An aspartate on one of the target's strands stands out at this site, offering both its charge and its backbone to a binder. The target is a HicB family antitoxin from Paenibacillaceae, and the binder is a 75-residue helical minibinder.

Target sequence: MNEPIKDLEYYMNLPYTTSIQKVENDAAPYFFAKIEELPGCHTDGRTQIEALQELEEIKRDYLEIKLEAGVEIPEPNDLPSGKLLLRLPKSLHKQILQDAQKESTSVNQLIVYRLARQTGYEEAVHNAD

Starting binder: MSLRRRIIRLYIRYQLAKENGESLREVLKPDPFRELLQALKEAYEGQGKSSEFRSLERNYEAEFIRELLEVLEEE

Backbone model:
């Protein structure tokens, strides 16, 4: 056993971002708590302390189940995957397809290039994957 | 383990299953979930929409809640 083991304790000790929000509605107010980097890892409580205590147990359940399934678990300092789903107006989608053909590039490369140019991202613009 | 935590664990497994195109019924087939289903059915029937189901509606998307209620009503 010469490798670090990413077991339940490993993930429980990572510096995940916890957020909590008081929610006011027609019923009694409540507190909603979540782990920002773990989609679906959230709960509520009648008090802030109750919500945070429950969230710790939910975090443990979340991680345990994901580890059992062998799926990738986000870590708080990971770079994003670089993959996202875009939903576009149909006319914009048509325009991008036409532009990609005119520029002899893929739609993906064109979108990456235009986003990088507009945002000022300079280091990876020339590397199409 | 409390009923609330058992529901939360079911929901997490449901989300994994949906990524693979599976339904809640497929998640509930293994025997460990039969006891959960019976406990949920008793809570649902005993109080109509019990307070635990109201918390579910606050915390989980309507599709999960709808699928769960369908399973509970069909046995």
């Amino acid at each position: 056993m010469n490798e670090p083991i990413k077991d339940l304790e490993y993930y429980m000790n990572l510096p995940y971002t916890t957020s909590i929000q008081k929610v006011e509605n027609d019923a009694a107010p409540y507190f909603f708590a979540k782990i920002e980097e773990l989609p679906g890892c959230h709960t509520d409580g009648r008090t802030q302390i109750e919500a945070l205590q429950e969230l710790e147990e939910i975090k443990r359940d979340y991680l345990e189940i994901k580890l059992e399934a062998g799926v990738e678990i986000p870590e708080p300092n990971d770079l994003p995957s670089g993959k996202l789903l875009l939903r576009l107006p149909k006319s914009l989608h048509k325009q991008i397809l036409q532009d990609a053909q005119k520029e002899s590039t893929s739609v993906n490369q064109l979108i990456v290039y235009r986003l990088a140019r507009q945002t000022g991202y300079e280091e990876a613009v020339h590397n199409a994957d | 383990m409390s009923l609330r935590r058992r529901i939360i664990r079911l929901y997490i497994r449901y989300q994994l299953a949906k990524e693979n195109g599976e339904s809640l019924r497929e998640v509930l087939k293994p025997d460990p979930f039969r006891e959960l289903l019976q406990a949920l059915k008793e809570a649902y029937e005993g109080q109509g929409k019990s307070s635990e189901f109201r918390s579910l509606e606050r915390n989980y998307e309507a599709e999960f809640i709808r699928e769960l209620l369908e399973v509970l009503e069909e046995e």

That aspartate is D44. The binder's fourth helix lies near it, while its first helix follows a target helix that runs from acidic E54, E57 and D61 to hydrophobic Y62 and I65. All structures and outcomes here come from computer prediction, not from experiments.

## Trial 1: R5Q and N59D

This pair is predicted to weaken binding, and no reliable pose emerges. Binder R5 had formed salt bridges with target E57 and D61, and N59 had hydrogen-bonded to target H42 and D44. Losing a positive charge and placing a carboxylate beside D44 could each be responsible.

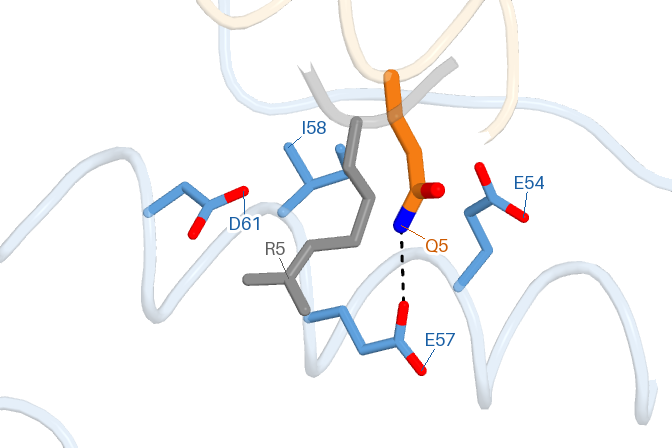
R5Q near target E54, E57, I58 and D61, with the old side chain gray, the new one orange and target residues blue. In every panel, a dashed line is a polar contact in that particular model; some don't hold up in repeat predictions, and the text doesn't count them.

## Trial 2: R4Q

R4Q leaves predicted binding about the same and is not kept. Glutamine gives up the salt bridges to target D44 and E54 but hydrogen-bonds to T43 and D44, so charge seems dispensable here.

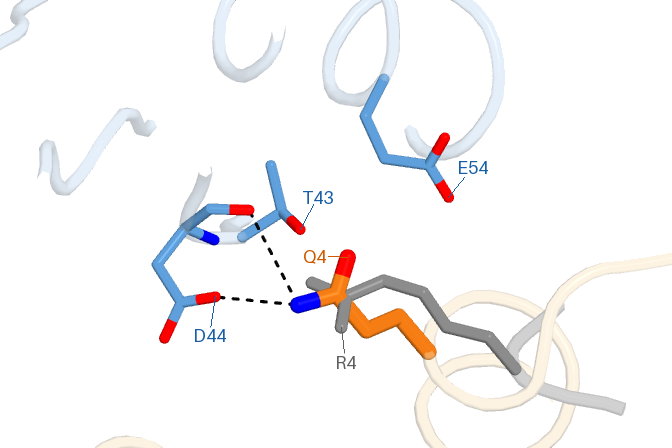
R4Q beside target T43, D44 and E54.

## Trial 3: R5N, L16M, R58M and N59Y

Together, these are predicted to weaken binding. The binder cannot be placed with confidence, so the new contacts are unknown. Positions 5 and 59 change again, but so do L16, which lay against target K66 and V71, and R58, which paired with target D44.

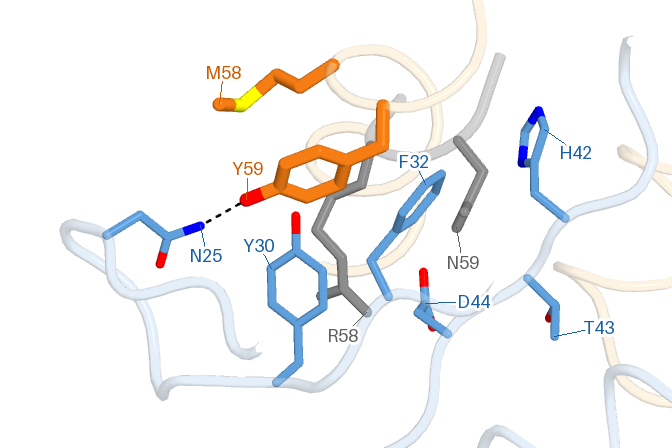
N59Y and R58M with target N25, Y30, F32, H42, T43 and D44.

## Trial 4: R4Q and S55R

The combination is predicted to strengthen binding and becomes the running best. Binder S55 only grazed target D44, whereas arginine forms a salt bridge with it and rests on target Y30. Q4 still hydrogen-bonds to D44. Since R4Q alone was neutral, S55R probably supplies the gain.

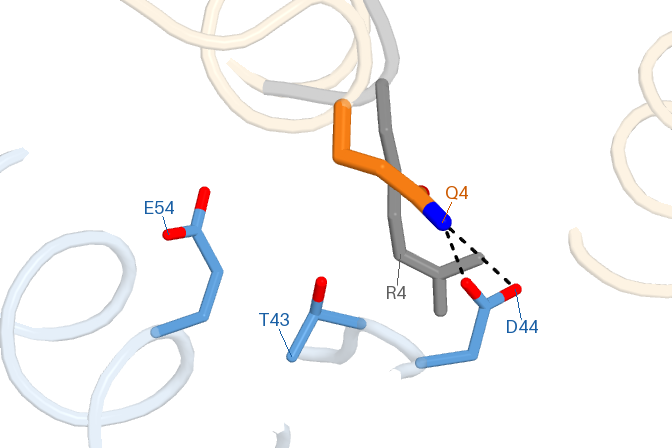
R4Q near target T43, D44 and E54, with the old binder laid onto the new pose.

## Trial 5: R55L

Leucine here is predicted to weaken binding. It keeps the contact with target Y30 but cannot pair with D44, suggesting that packing alone is not enough.

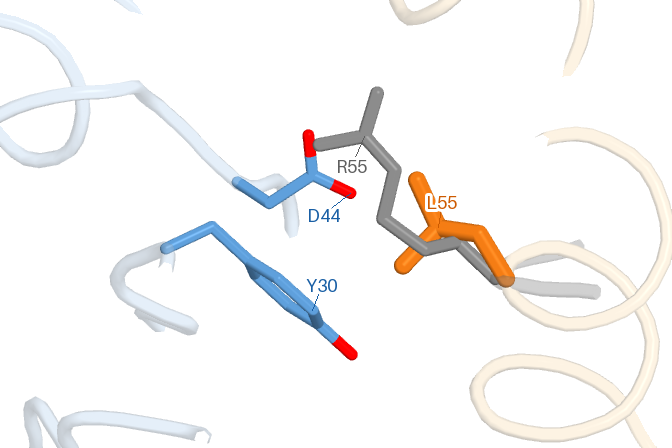
R55L beside target Y30 and D44.

## Trial 6: Q4L and R9H

Predicted binding hardly moves with this pair, so the running best stands. L4 leans on target D44 instead of hydrogen-bonding to it. H9 trades a salt bridge with target D61 for a hydrogen bond and still touches I65.

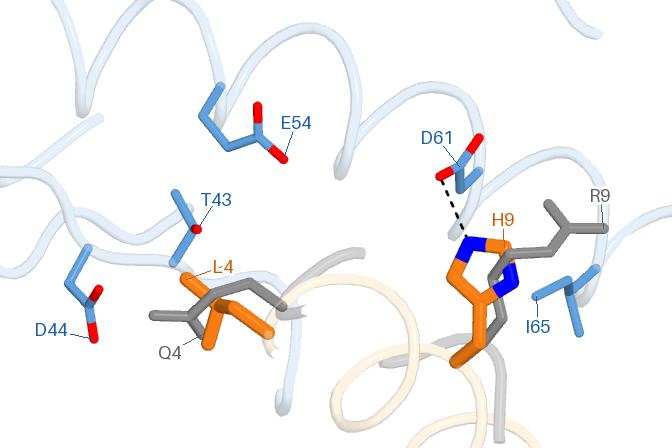
R9H and Q4L with target T43, D44, E54, D61 and I65.

## Trial 7: S2V

S2V is predicted to weaken binding. The serine, just ahead of the first helix, hydrogen-bonded to target E54. Valine has no hydroxyl and finds no lasting contact, which may explain the loss.

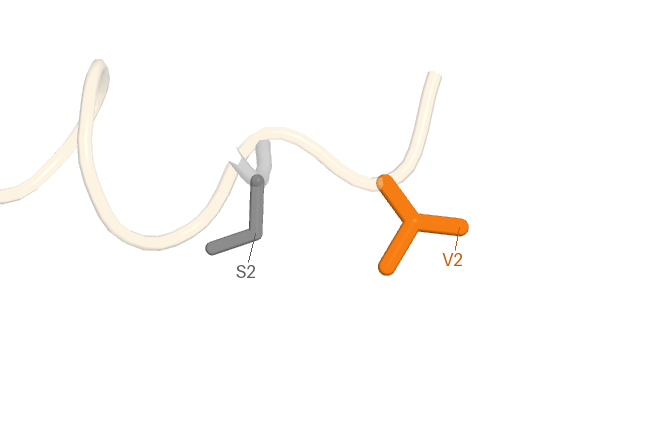
S2V, with the old binder laid onto the new pose.

## Trial 8: I12T

This first-helix replacement is predicted to strengthen binding and is carried forward. Threonine sits against target Y62, I65 and K66 just as isoleucine did. A smaller, more polar side chain may fit better, but the contacts do not show why.

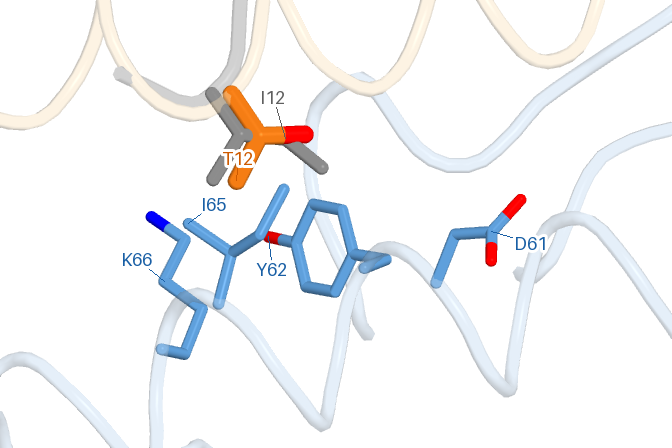
I12T among target D61, Y62, I65 and K66.

## Trial 9: E35N

E35N makes no real difference to predicted binding and is dropped. Neither side chain, on the binder's third helix, engages the target.

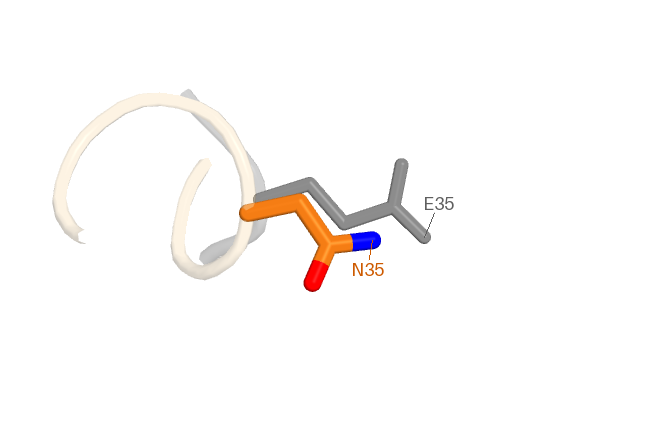
E35N, with no target residue close enough to draw.

## Trial 10: I8A, E19R, E52R and L56I

These are predicted to strengthen binding, and all join the running best. A8 keeps isoleucine's contact with target I58 but loses H42, R19 newly reaches target V71, and binder L16 gains target K66. Positions 52 and 56 make no stable contact. Swapping glutamates for arginines may suit this acidic target, though no replacement can be credited alone.

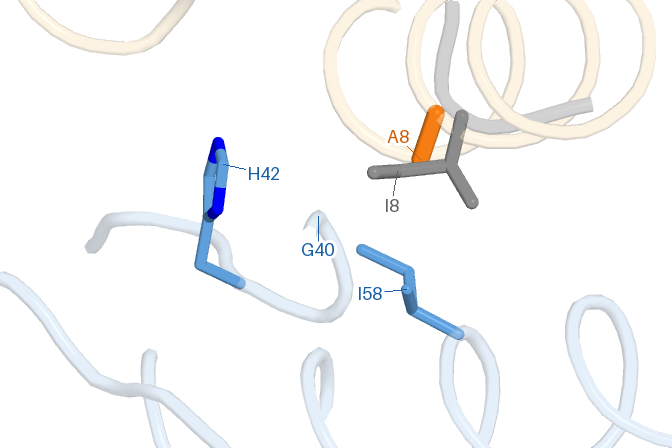
I8A near target G40, H42 and I58.

## Trial 11: R58N

Asparagine is predicted to strengthen binding and is kept. By now R58 only brushes target Y30, as does N58. Binder Q4 and R55 gain packing against target D44, while R13 loses its salt bridge to target E68. The shorter side chain may give R55 room to settle.

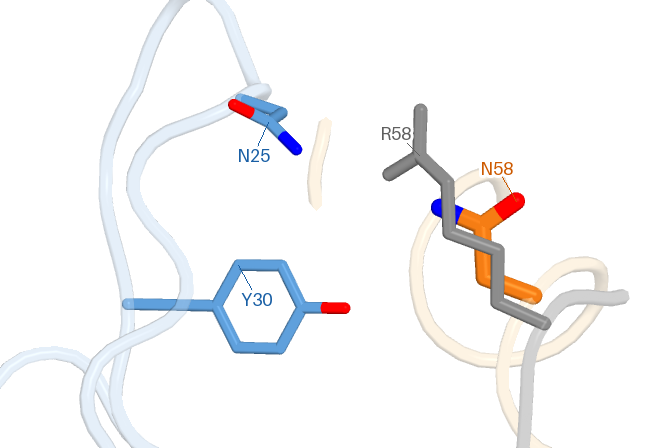
R58N near target N25 and Y30.

## Trial 12: R19L, A39I, L40I and N59G

The set is predicted to weaken binding sharply. Glycine loses N59's packing on target F32 and its hydrogen bonds to H42 and D44. L19 scarcely reaches target V71, and positions 39 and 40 stay off the interface. N59G is the likeliest cause, though it is not isolated.

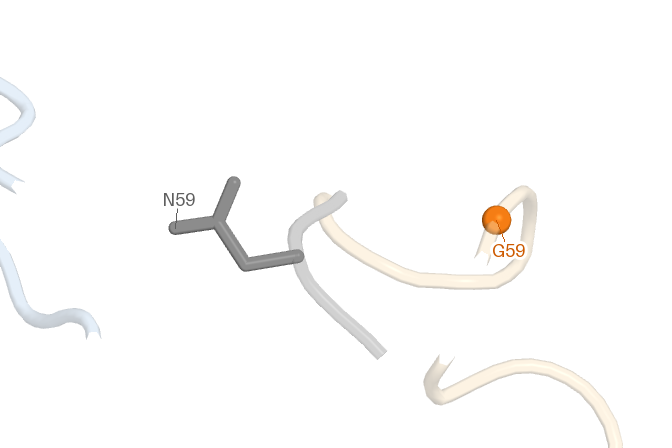
N59G, with the old binder laid onto the new pose.

## Trial 13: R13A, R54H, R55Y and N58Q

Here the replacements are predicted to weaken binding greatly. Y55 spreads over the target's strands and H54 hydrogen-bonds to target Y30, but the arginines' salt bridges to target D44 and D26 disappear. A13 loses target I65, Q58 makes no lasting contact, and binder N59 loses its hydrogen bond to D44. Broader contact apparently does not repay these losses.

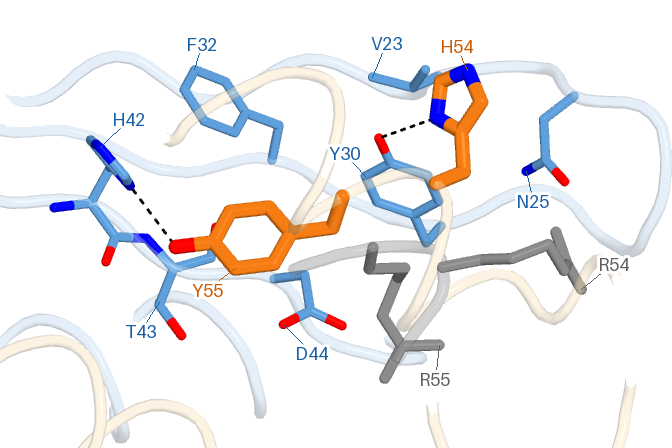
R55Y and R54H with target V23, N25, Y30, F32, H42, T43 and D44.

## Trial 14: L16V, R34E, R54Y and N58R

This group is predicted to weaken binding by a wide margin. The shorter V16 loses target I65, and Y54 forfeits the salt bridge to target D26. R58 hydrogen-bonds to target Y30 but undoes trial 11, while position 34 stays out of contact. Several losses may add up.

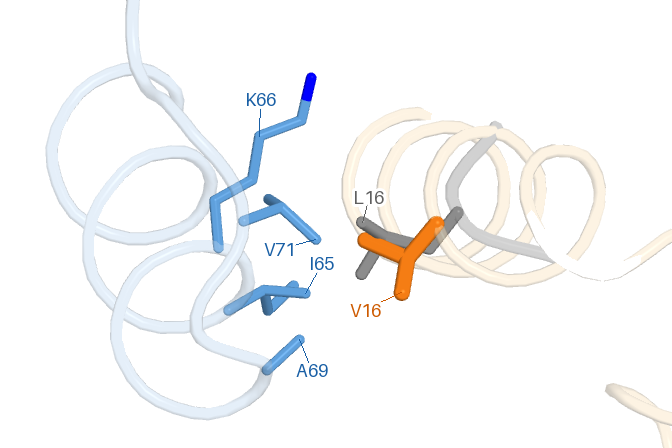
L16V beside target I65, K66, A69 and V71.

## Trial 15: R34E

Alone, R34E is predicted to weaken binding, though less than the previous group. Neither side chain holds a target contact, so the cause may be longer-range repulsion or an effect on the binder's fold.

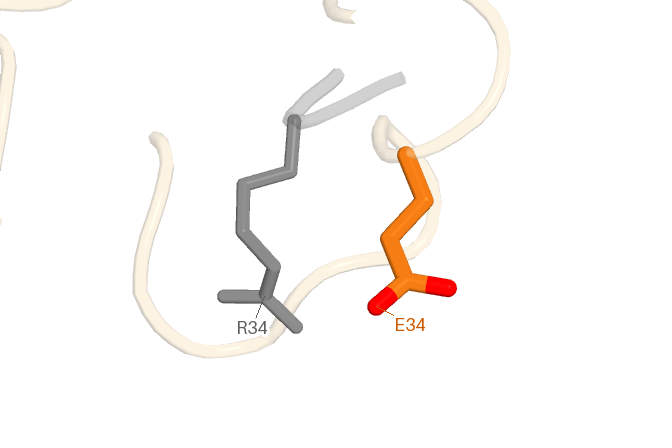
R34E, with the old binder laid onto the new pose.

## Trial 16: K49D

This loop replacement is predicted to weaken binding, even though binder R13 regains target E68. Position 49 is off the interface before and after, so added negative charge is again a possible explanation.

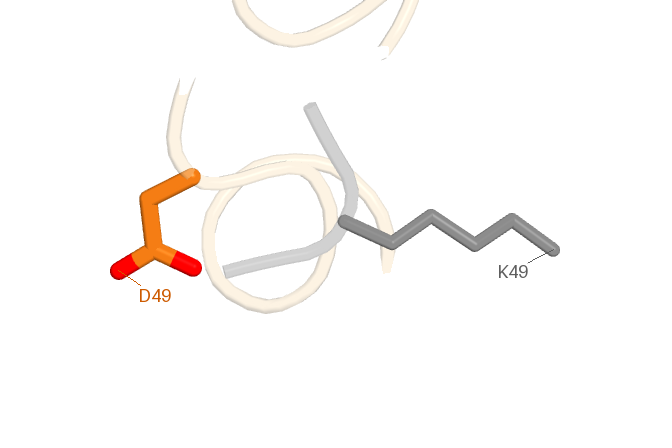
K49D, with the old binder laid onto the new pose.

## What the predictions favor

The overall best comes from trial 11 and carries R4Q, I8A, I12T, E19R, E52R, S55R, L56I and R58N. Its modelled interface is confident, and it is predicted to bind far more strongly than the start.

Final binder: MSLQRRIARLYTRYQLAKRNGESLREVLKPDPFRELLQALKEAYEGQGKSSRFRRIENNYEAEFIRELLEVLEEE

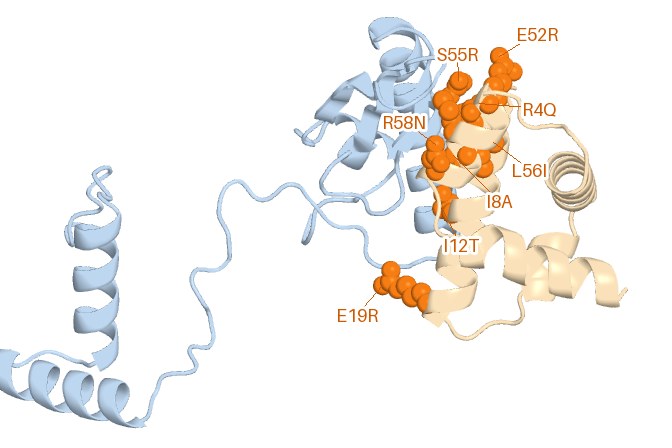
The final complex, with the target pale blue, the binder pale orange and changed side chains as orange spheres.

Over the target's strands, the predictions favor arginine at binder position 55, reaching D44 across Y30, with a short asparagine at 58. They also favor keeping N59 against target H42 and D44, and R54 against target D26, although neither was replaced alone.

Along the target's helix, they favor a hydroxyl at binder position 2 for E54 and threonine at 12 for Y62, I65 and K66. Evidence from combined replacements supports arginine at 5 for target E57 and D61, and leucine at 16 for the patch from I65 to V71. Binder positions 4 and 9 appear more tolerant.

Avoid trading the salt bridges to D44 and D26 for hydrophobic or aromatic bulk, and avoid turning the binder's basic residues acidic, even away from the interface.